The target was the bacterial small ribosomal subunit protein uS17.

Target sequence: MSEEVSNTTTAPERERNLRKTRVGEVVSSAMDKTIVVRTVTRVPHPKFGKITKMVKKFYVHDEKNEAKVGDRVSIAETRPLSRLKRWRLVEILKH

Starting antibody Fv, numbered sequentially along each chain: VH: QITLKESGPTLVKPTQTLTLTCTFSGFSLSSSDILVSWIRQPPGKALEWLASIGYDDGTYNNPSLKSRLTVTKDTSKNQVVLTMTNMDPVDTATYYCARELIVLGSHIILDVWGQGTLVTVSS VL: DIQMTQSPSSLSTSVGDRVTITCRASQGILEFLAWYQQKPGKAPKLLIYAADNLQSGVASRFSGSGSGTDFTFTISSLQPEDVATYFCQQDFTEVQTFGQGTKLEIK

Predicted starting complex, target first:
């Protein structure tokens, strides 16, 4: 097991430790180095017991243009790369 | 209560530089999801986004105007300043500042606007 | 840039009528669309964001729908205070763009 990126003394630990991650589906990849990722969280409605959805859409940086519509991906929060791009592609989990 | 107010000259001659100040209260530029935007509206025409500035050092300018626009901030005074060079009569518009929020992931909303200031460019 | 085209450009109708305004994007923008109200001489006010989410404090007679390129804004029962220009705004690209607006008047 290699731990080369887990060195806590050489990088801003707060940024790394505070970076949020999400898993979602790519719903657009038409723009250069940019994908739109949709996340859906299913939560029980507190009074009715029915499952409800919370949908969010993230503007995500894909440096290599590797993700395609329909891919399931992992994304992480990053410094704003542009006004809209505040997230980056970490990993394609499923094609 | 969240407010924003634009201040600066209302009459500018062609080629001059416009400097507008947005003074805001009730919020601060304290997270990456909060920005201040400059938007203008020529009389009888559509709104046009000009620039935004947020918590970090980054500024975001409309590419169609990029060489003419500078946006700066003074967080101790809750102020954002727009500077626009080489003014022309086509730049006559009401200039607004607004609070920009990023919500539901990457959606941008302009949820509170200043009253606006009309800037007329004429010789 | 993404062009936003509103229809109609103006509309005159009666109190109590249902009002429908449309907005078409020049390319697909998913649900990255907001609706604003601008009363004469006033700053714009956000009504709806992400196509169909009603902003806090906005009356329930206002609603939005649509995705992709075609979006609809509806006032279920027009009130006298709704005299305004209404416009859409896309937030799908780095450069936000706005519709030219629909001027709504009461007969």
């Amino acid at each position: 097991m290699s731990e080369e990126v887990s060195n806590t003394t050489t990088a801003p630990e707060r940024e790394r430790n505070l970076r949020k991650t999400r898993v979602g589906e790519v719903v657009s990849s038409a723009m250069d180095k940019t994908i739109v990722v949709r996340t859906v969280t299913r939560v029980p409605h507190p009074k009715f017991g029915k499952i409800t959805k919370m949908v969010k859409k993230f503007y995500v940086h894909d440096e290599k243009n590797e993700a395609k519509v329909g891919d399931r991906v992992s994304i992480a929060e990053t410094r704003p790369l542009s006004r809209l791009k505040r997230w980056r592609l970490v990993e394609i989990l499923k094609h | 209560q969240i407010t924003l107010k634009e201040s600066g000259p209302t009459l500018v001659k062609p080629t001059q530089t416009l400097t507008l100040t947005c003074t805001f209260s009730g919020f601060s530029l304290s997270s990456s999801d909060i920005l201040v935007s400059w938007i203008r509206q020529p009389p009888g025409k559509a709104l046009e986004w000009l620039a935004s500035i947020g918590y970090d050092d980054g500024t975001y300018n409309n590419p169609s105007l990029k060489s003419r626009l500078t946006v700066t901030k003074d967080t101790s005074k809750n102020q954002v300043v727009l500077t626009m060079t080489n003014m022309d009569p086509v730049d006559t518009a009401t200039y607004y500042c607004a609070r920009e929020l990023i919500v539901l992931g990457s959606h941008i909303i302009l949820d509170v606007w200043g009253q606006g200031t009309l800037v007329t460019v004429s010789s | 840039d993404i062009q936003m085209t509103q229809s109609p450009s103006s509309l005159s109708t009666s109190v109590g009528d249902r009002v429908t305004i449309t907005c078409r994007a020049s390319q697909g923008i998913l649900e990255f669309l907001a609706w604003y109200q601008q009363k004469p001489g006033k700053a714009p006010k956000l009504l709806i964001y992400a196509a169909d989410n009603l902003q806090s404090g906005v009356a329930s007679r206002f609603s939005g729908s649509g995705s992709g390129t075609d979006f609809t804004f509806t006032i279920s029962s027009l009130q006298p205070e709704d005299v305004a220009t209404y416009f859409c705004q896309q937030d799908f690209t780095e450069v936000q763009t706005f519709g030219q607006g629909t001027k709504l008047e009461i007969k």

All structures and changes in binding described here were predicted, not measured.

## Design 1: light E31D

Light E31D, in CDR-L1, improved predicted binding. Both glutamate and aspartate formed a salt bridge with target K57, while elsewhere light Q96 lost a hydrogen bond to target R83. Aspartate is one methylene shorter and may have held the charge pair with less flexibility to give up. This design became the parent.

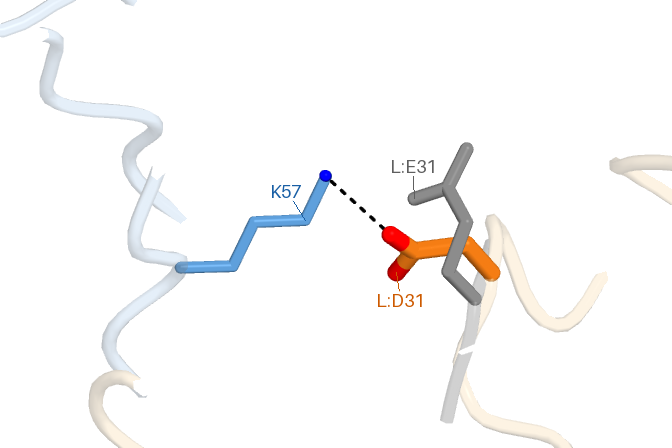
Light E31D beside target K57, with the old side chain in gray, the new one in orange and the target residue in blue. These views use one predicted model apiece and draw its polar contacts as dashes; the discussion ignores those that don't recur across predictions.

## Design 2: heavy E100W

Predicted affinity fell sharply with heavy E100W, in CDR-H3. The glutamate had formed a salt bridge with target R83, whereas the mutant could not be placed reliably on the target. Exchanging a complementary charge for a bulky, neutral ring probably left the arginine poorly accommodated. The parent was kept.

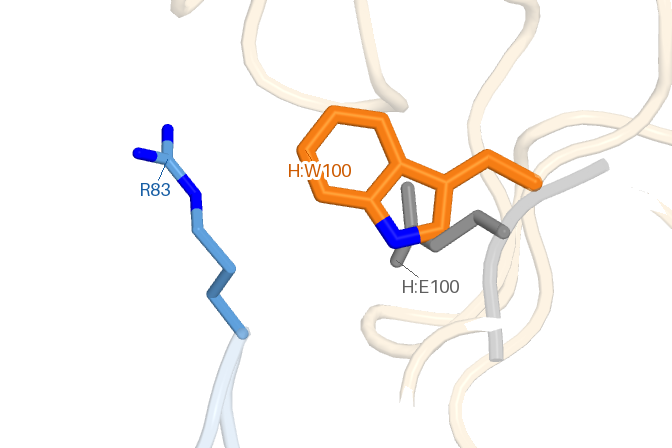
Heavy E100W, shown with target R83.

## Design 3: light D91F

Light D91F, in CDR-L3, left predicted binding essentially unchanged. Aspartate and phenylalanine each only grazed target Y59 and L84, so the ring added no appreciable packing. Heavy S52 gained a hydrogen bond to target R83 without evident benefit, and the mutation was set aside.

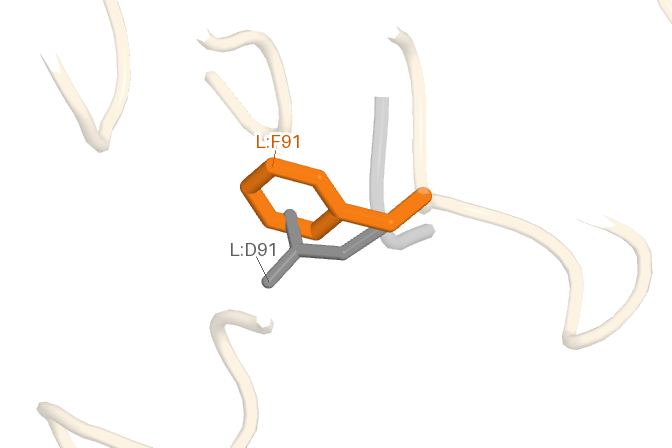
Light D91F, with no target residue near enough to be drawn.

## Design 4: light D91T

At the same position, light D91T made predicted binding stronger. Threonine also lay at the fringe of target Y59 and L84. The hydrogen bond from heavy S52 to target R83 appeared again, but it had accompanied phenylalanine too, so the contacts did not explain the gain. The mutation was carried forward.

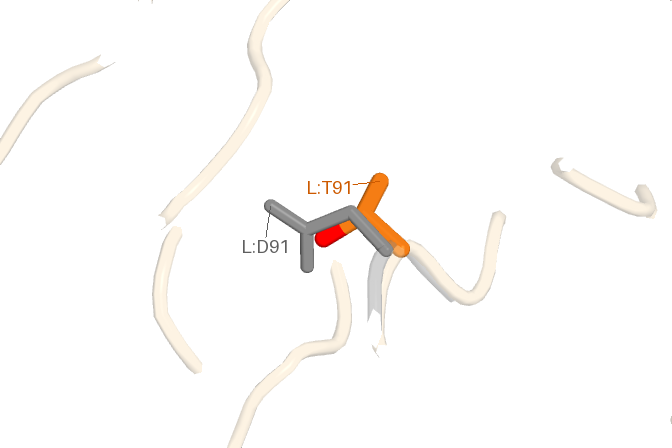
Light D91T, with no target residue close enough to appear.

## Design 5: light D31Y

With light D31Y, predicted binding was much weaker. The parent's aspartate had paired with target K57, and the mutant gave no dependable model of the complex. Both acids tried here had formed that salt bridge, suggesting that the lysine needed a negative partner, which tyrosine could not supply. Aspartate stayed.

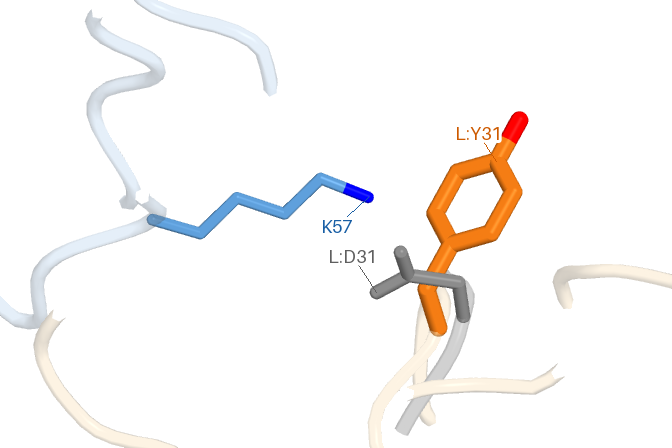
Light D31Y, shown with target K57.

## Design 6: heavy I102F

Predicted affinity rose with heavy I102F, in CDR-H3. Isoleucine had scarcely reached target R83, L84 and R86, but phenylalanine packed against all three. An aromatic ring suits both leucine and the long side chain of arginine. This packing apparently outweighed two lost contacts with target R86, a hydrogen bond from heavy S32 and a salt bridge from heavy D33. The design became the parent.

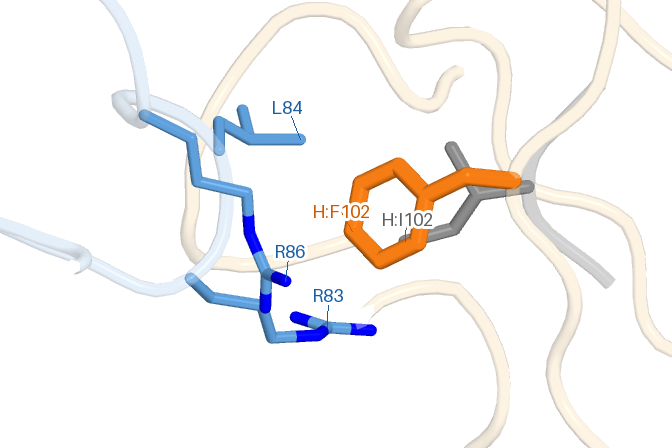
Heavy I102F among target R83, L84 and R86.

## Design 7: light E94V

Light E94V, in CDR-L3, greatly reduced predicted binding. The glutamate had hydrogen-bonded to target S82 and to the backbone of R83 and L84, and had packed against the latter two. Its own backbone had also bonded to target R83. No reliable complex emerged with valine, whose short, nonpolar side chain presumably could not sustain this network. The mutation was discarded.

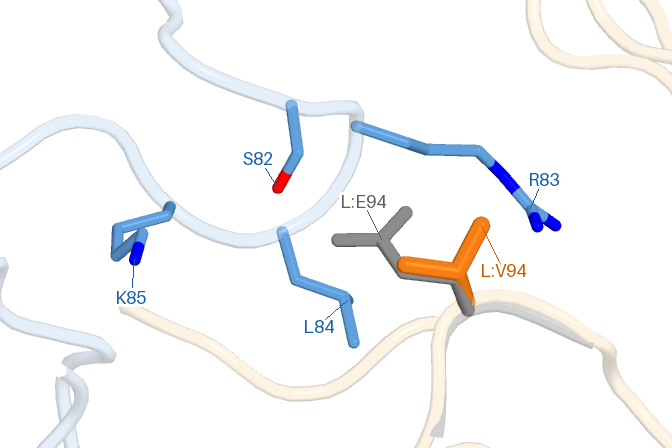
Light E94V overlaid on the parent's pose, with target S82, R83, L84 and K85.

## Design 8: heavy S106W

Heavy S106W, in CDR-H3, caused a steep fall in predicted affinity. Serine had paired backbone to backbone with target K57, hydrogen-bonded to the backbone of K57 and Y59, and rested against Y59. The mutant's placement was uncertain. So close an approach to a target strand probably left no room for tryptophan, and serine was retained.

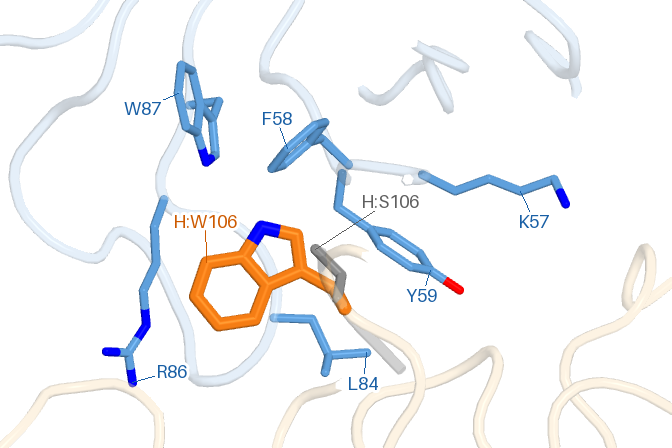
Heavy S106W with target K57, F58, Y59, L84, R86 and W87.

## Design 9: heavy I108T

Predicted binding improved with heavy I108T, also in CDR-H3. Isoleucine had packed against target L84, whereas the smaller, polar threonine only brushed R83 and L84. Elsewhere, heavy Y55 and D56 gained packing against target P80, and heavy S106 against target F58. Heavy F102 lost its packing with target R83, and heavy S106 lost one hydrogen bond to the target K57 backbone. The benefit may have come from this wider resettling. The mutation joined the parent.

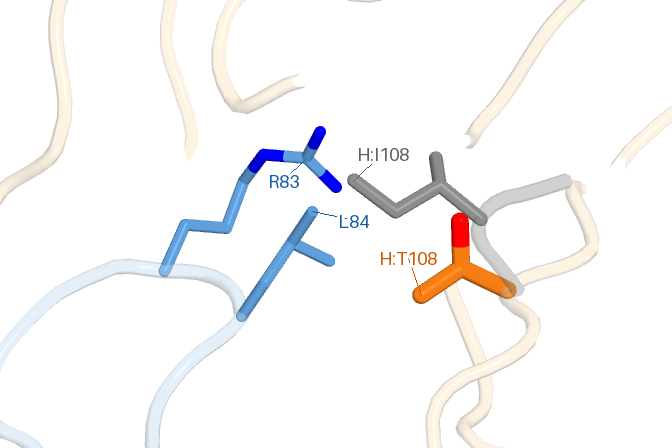
Heavy I108T beside target R83 and L84.

## Design 10: light Q96P

After light Q96P, in CDR-L3, predicted binding was about the same. Glutamine and proline both lay against target R83. In this parent the glutamine made no hydrogen bond to the target, which may explain why its amide was dispensable. The mutation was not adopted.

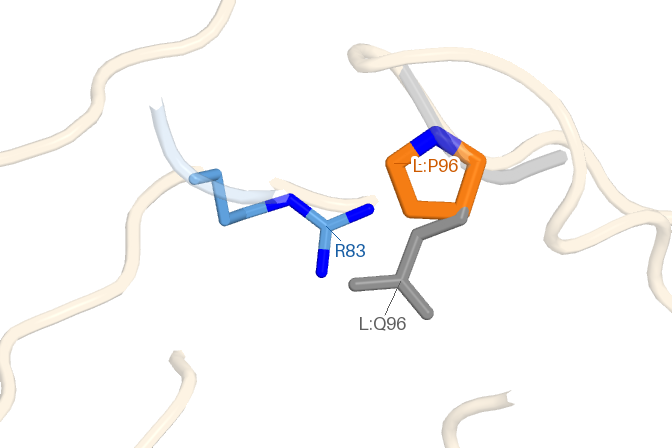
Light Q96P, shown with target R83.

## Design 11: heavy Y60D

Heavy Y60D, in CDR-H2, weakened predicted binding. Like tyrosine, aspartate packed against target S82 and R83, and it added a hydrogen bond to the R83 backbone. That bond apparently did not repay the loss of a broad aromatic surface or the cost of partly burying a charge. Tyrosine was kept.

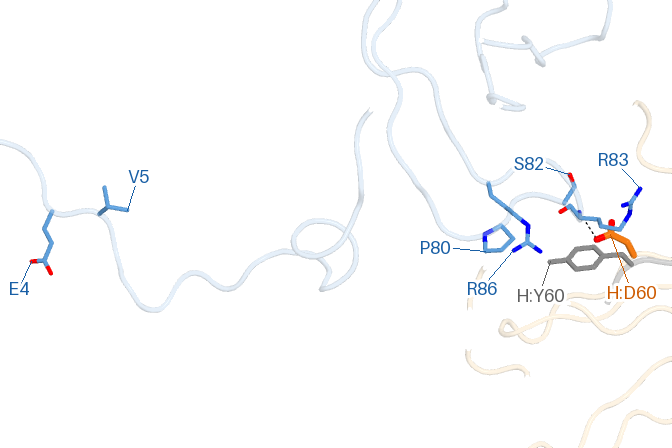
Heavy Y60D with target residues including P80, S82, R83 and R86.

## Design 12: light L30E

Predicted affinity fell markedly with light L30E, in CDR-L1. Leucine had packed against target V36, but glutamate found no stable contact. The antibody shifted on the target, and light F32 also lost its packing with V36. A charged side chain was probably a poor match for this hydrophobic spot, and the parent stood.

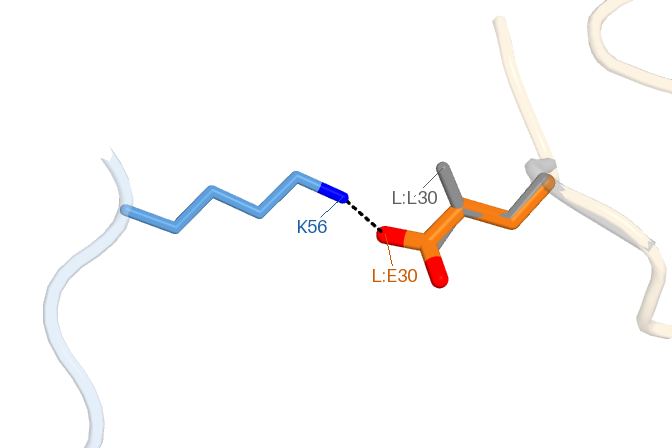
Light L30E near target K56, with the parent overlaid on the mutant's pose.

## Design 13: light T93G

Light T93G, in CDR-L3, made no appreciable difference to predicted binding. Both residues hydrogen-bonded to target R83 through their own backbone, so the threonine side chain seemed to contribute little. The parent was retained.

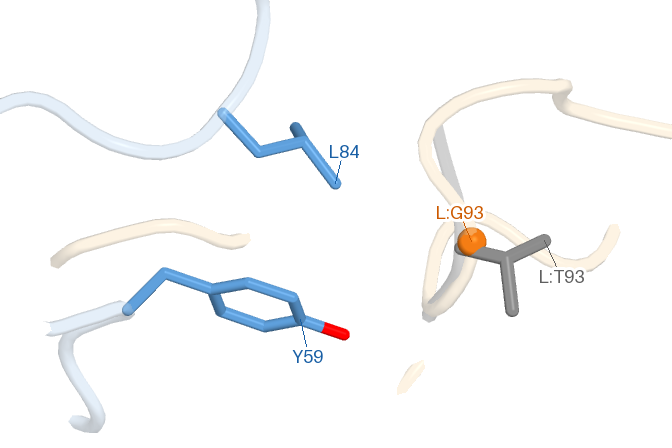
Light T93G with target Y59 and L84.

## Design 14: light F32Y

Predicted binding was reduced by light F32Y, in CDR-L1. Phenylalanine had packed against target V36, K57 and Y59, and tyrosine kept only the last two. Light E94 gained packing with target S82, but this evidently did not compensate. The added hydroxyl may have been unwelcome beside the nonpolar valine. Phenylalanine stayed.

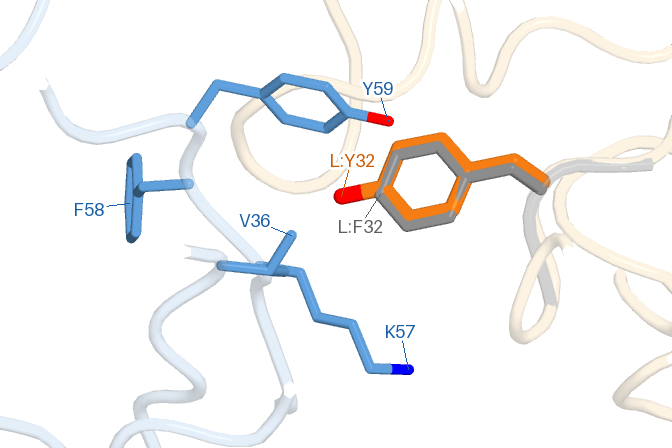
Light F32Y among target V36, K57, F58 and Y59.

## Design 15: heavy T108W

Heavy T108W made predicted binding far weaker. Threonine had made only glancing contact with target R83 and L84, and tryptophan yielded no trustworthy complex. With threonine ahead of isoleucine and tryptophan far behind, the series suggested that space here was limited. Threonine was kept.

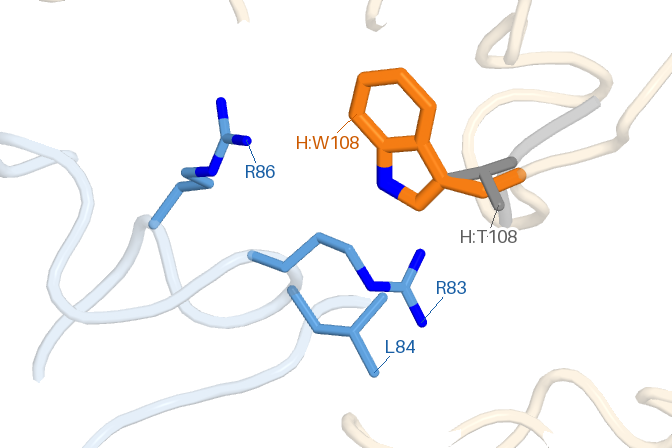
Heavy T108W with target R83, L84 and R86.

## Design 16: heavy L104D

With heavy L104D, in CDR-H3, predicted affinity fell steeply. Both residues made a backbone-to-backbone hydrogen bond with target K57, and light E94 gained packing against target S82, so the contacts did not account for the loss. One possibility was the cost of stripping water from a carboxylate beside the target strand. The mutation was rejected.

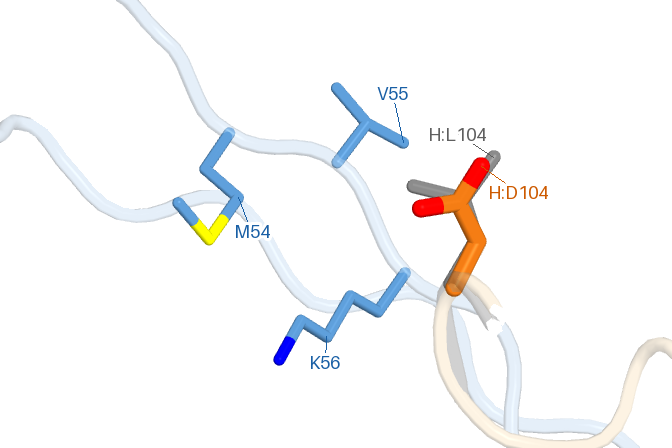
Heavy L104D beside target M54, V55 and K56.

## The final design

Design 9 was the best overall. It carried light E31D, light D91T, heavy I102F and heavy I108T, and its predicted binding was much stronger than that of the starting antibody, with a confidently modelled interface.

Final sequence: VH: QITLKESGPTLVKPTQTLTLTCTFSGFSLSSSDILVSWIRQPPGKALEWLASIGYDDGTYNNPSLKSRLTVTKDTSKNQVVLTMTNMDPVDTATYYCARELFVLGSHTILDVWGQGTLVTVSS VL: DIQMTQSPSSLSTSVGDRVTITCRASQGILDFLAWYQQKPGKAPKLLIYAADNLQSGVASRFSGSGSGTDFTFTISSLQPEDVATYFCQQTFTEVQTFGQGTKLEIK

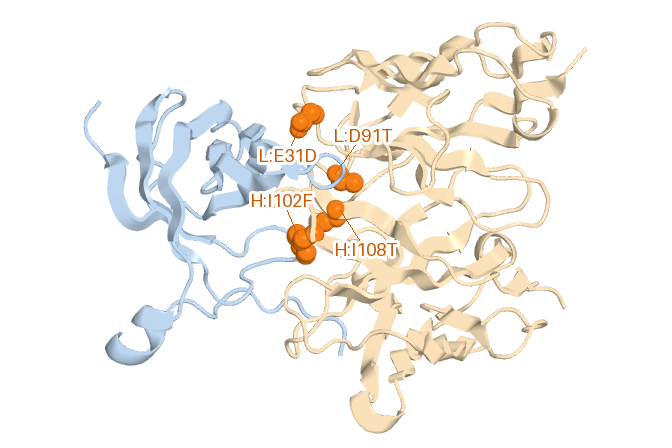
The final complex, with the target in pale blue, the antibody in pale orange and the mutated side chains as orange spheres.

The predictions favored a binder that engaged two parts of the target. At the loop spanning target P80 to R86, they favored an acid at heavy 100 to pair with R83, glutamate at light 94 to hydrogen-bond along the loop, and aromatic rings at heavy 60 and 102 for packing. At the strands bearing target V36, K57 and Y59, they favored a short acid at light 31 and nonpolar side chains at light 30 and 32. Leucine at heavy 104 and a small serine at heavy 106 suited the backbone pairing with target K57.

At the margins, threonine was preferred at light 91 and heavy 108, while light 93 and 96 tolerated the substitutions tried. The changes to avoid, by these predictions, were removing the acids at light 31, light 94 or heavy 100, placing tryptophan at heavy 106 or 108, adding a hydroxyl at light 32, and introducing negative charge at light 30, heavy 60 or heavy 104.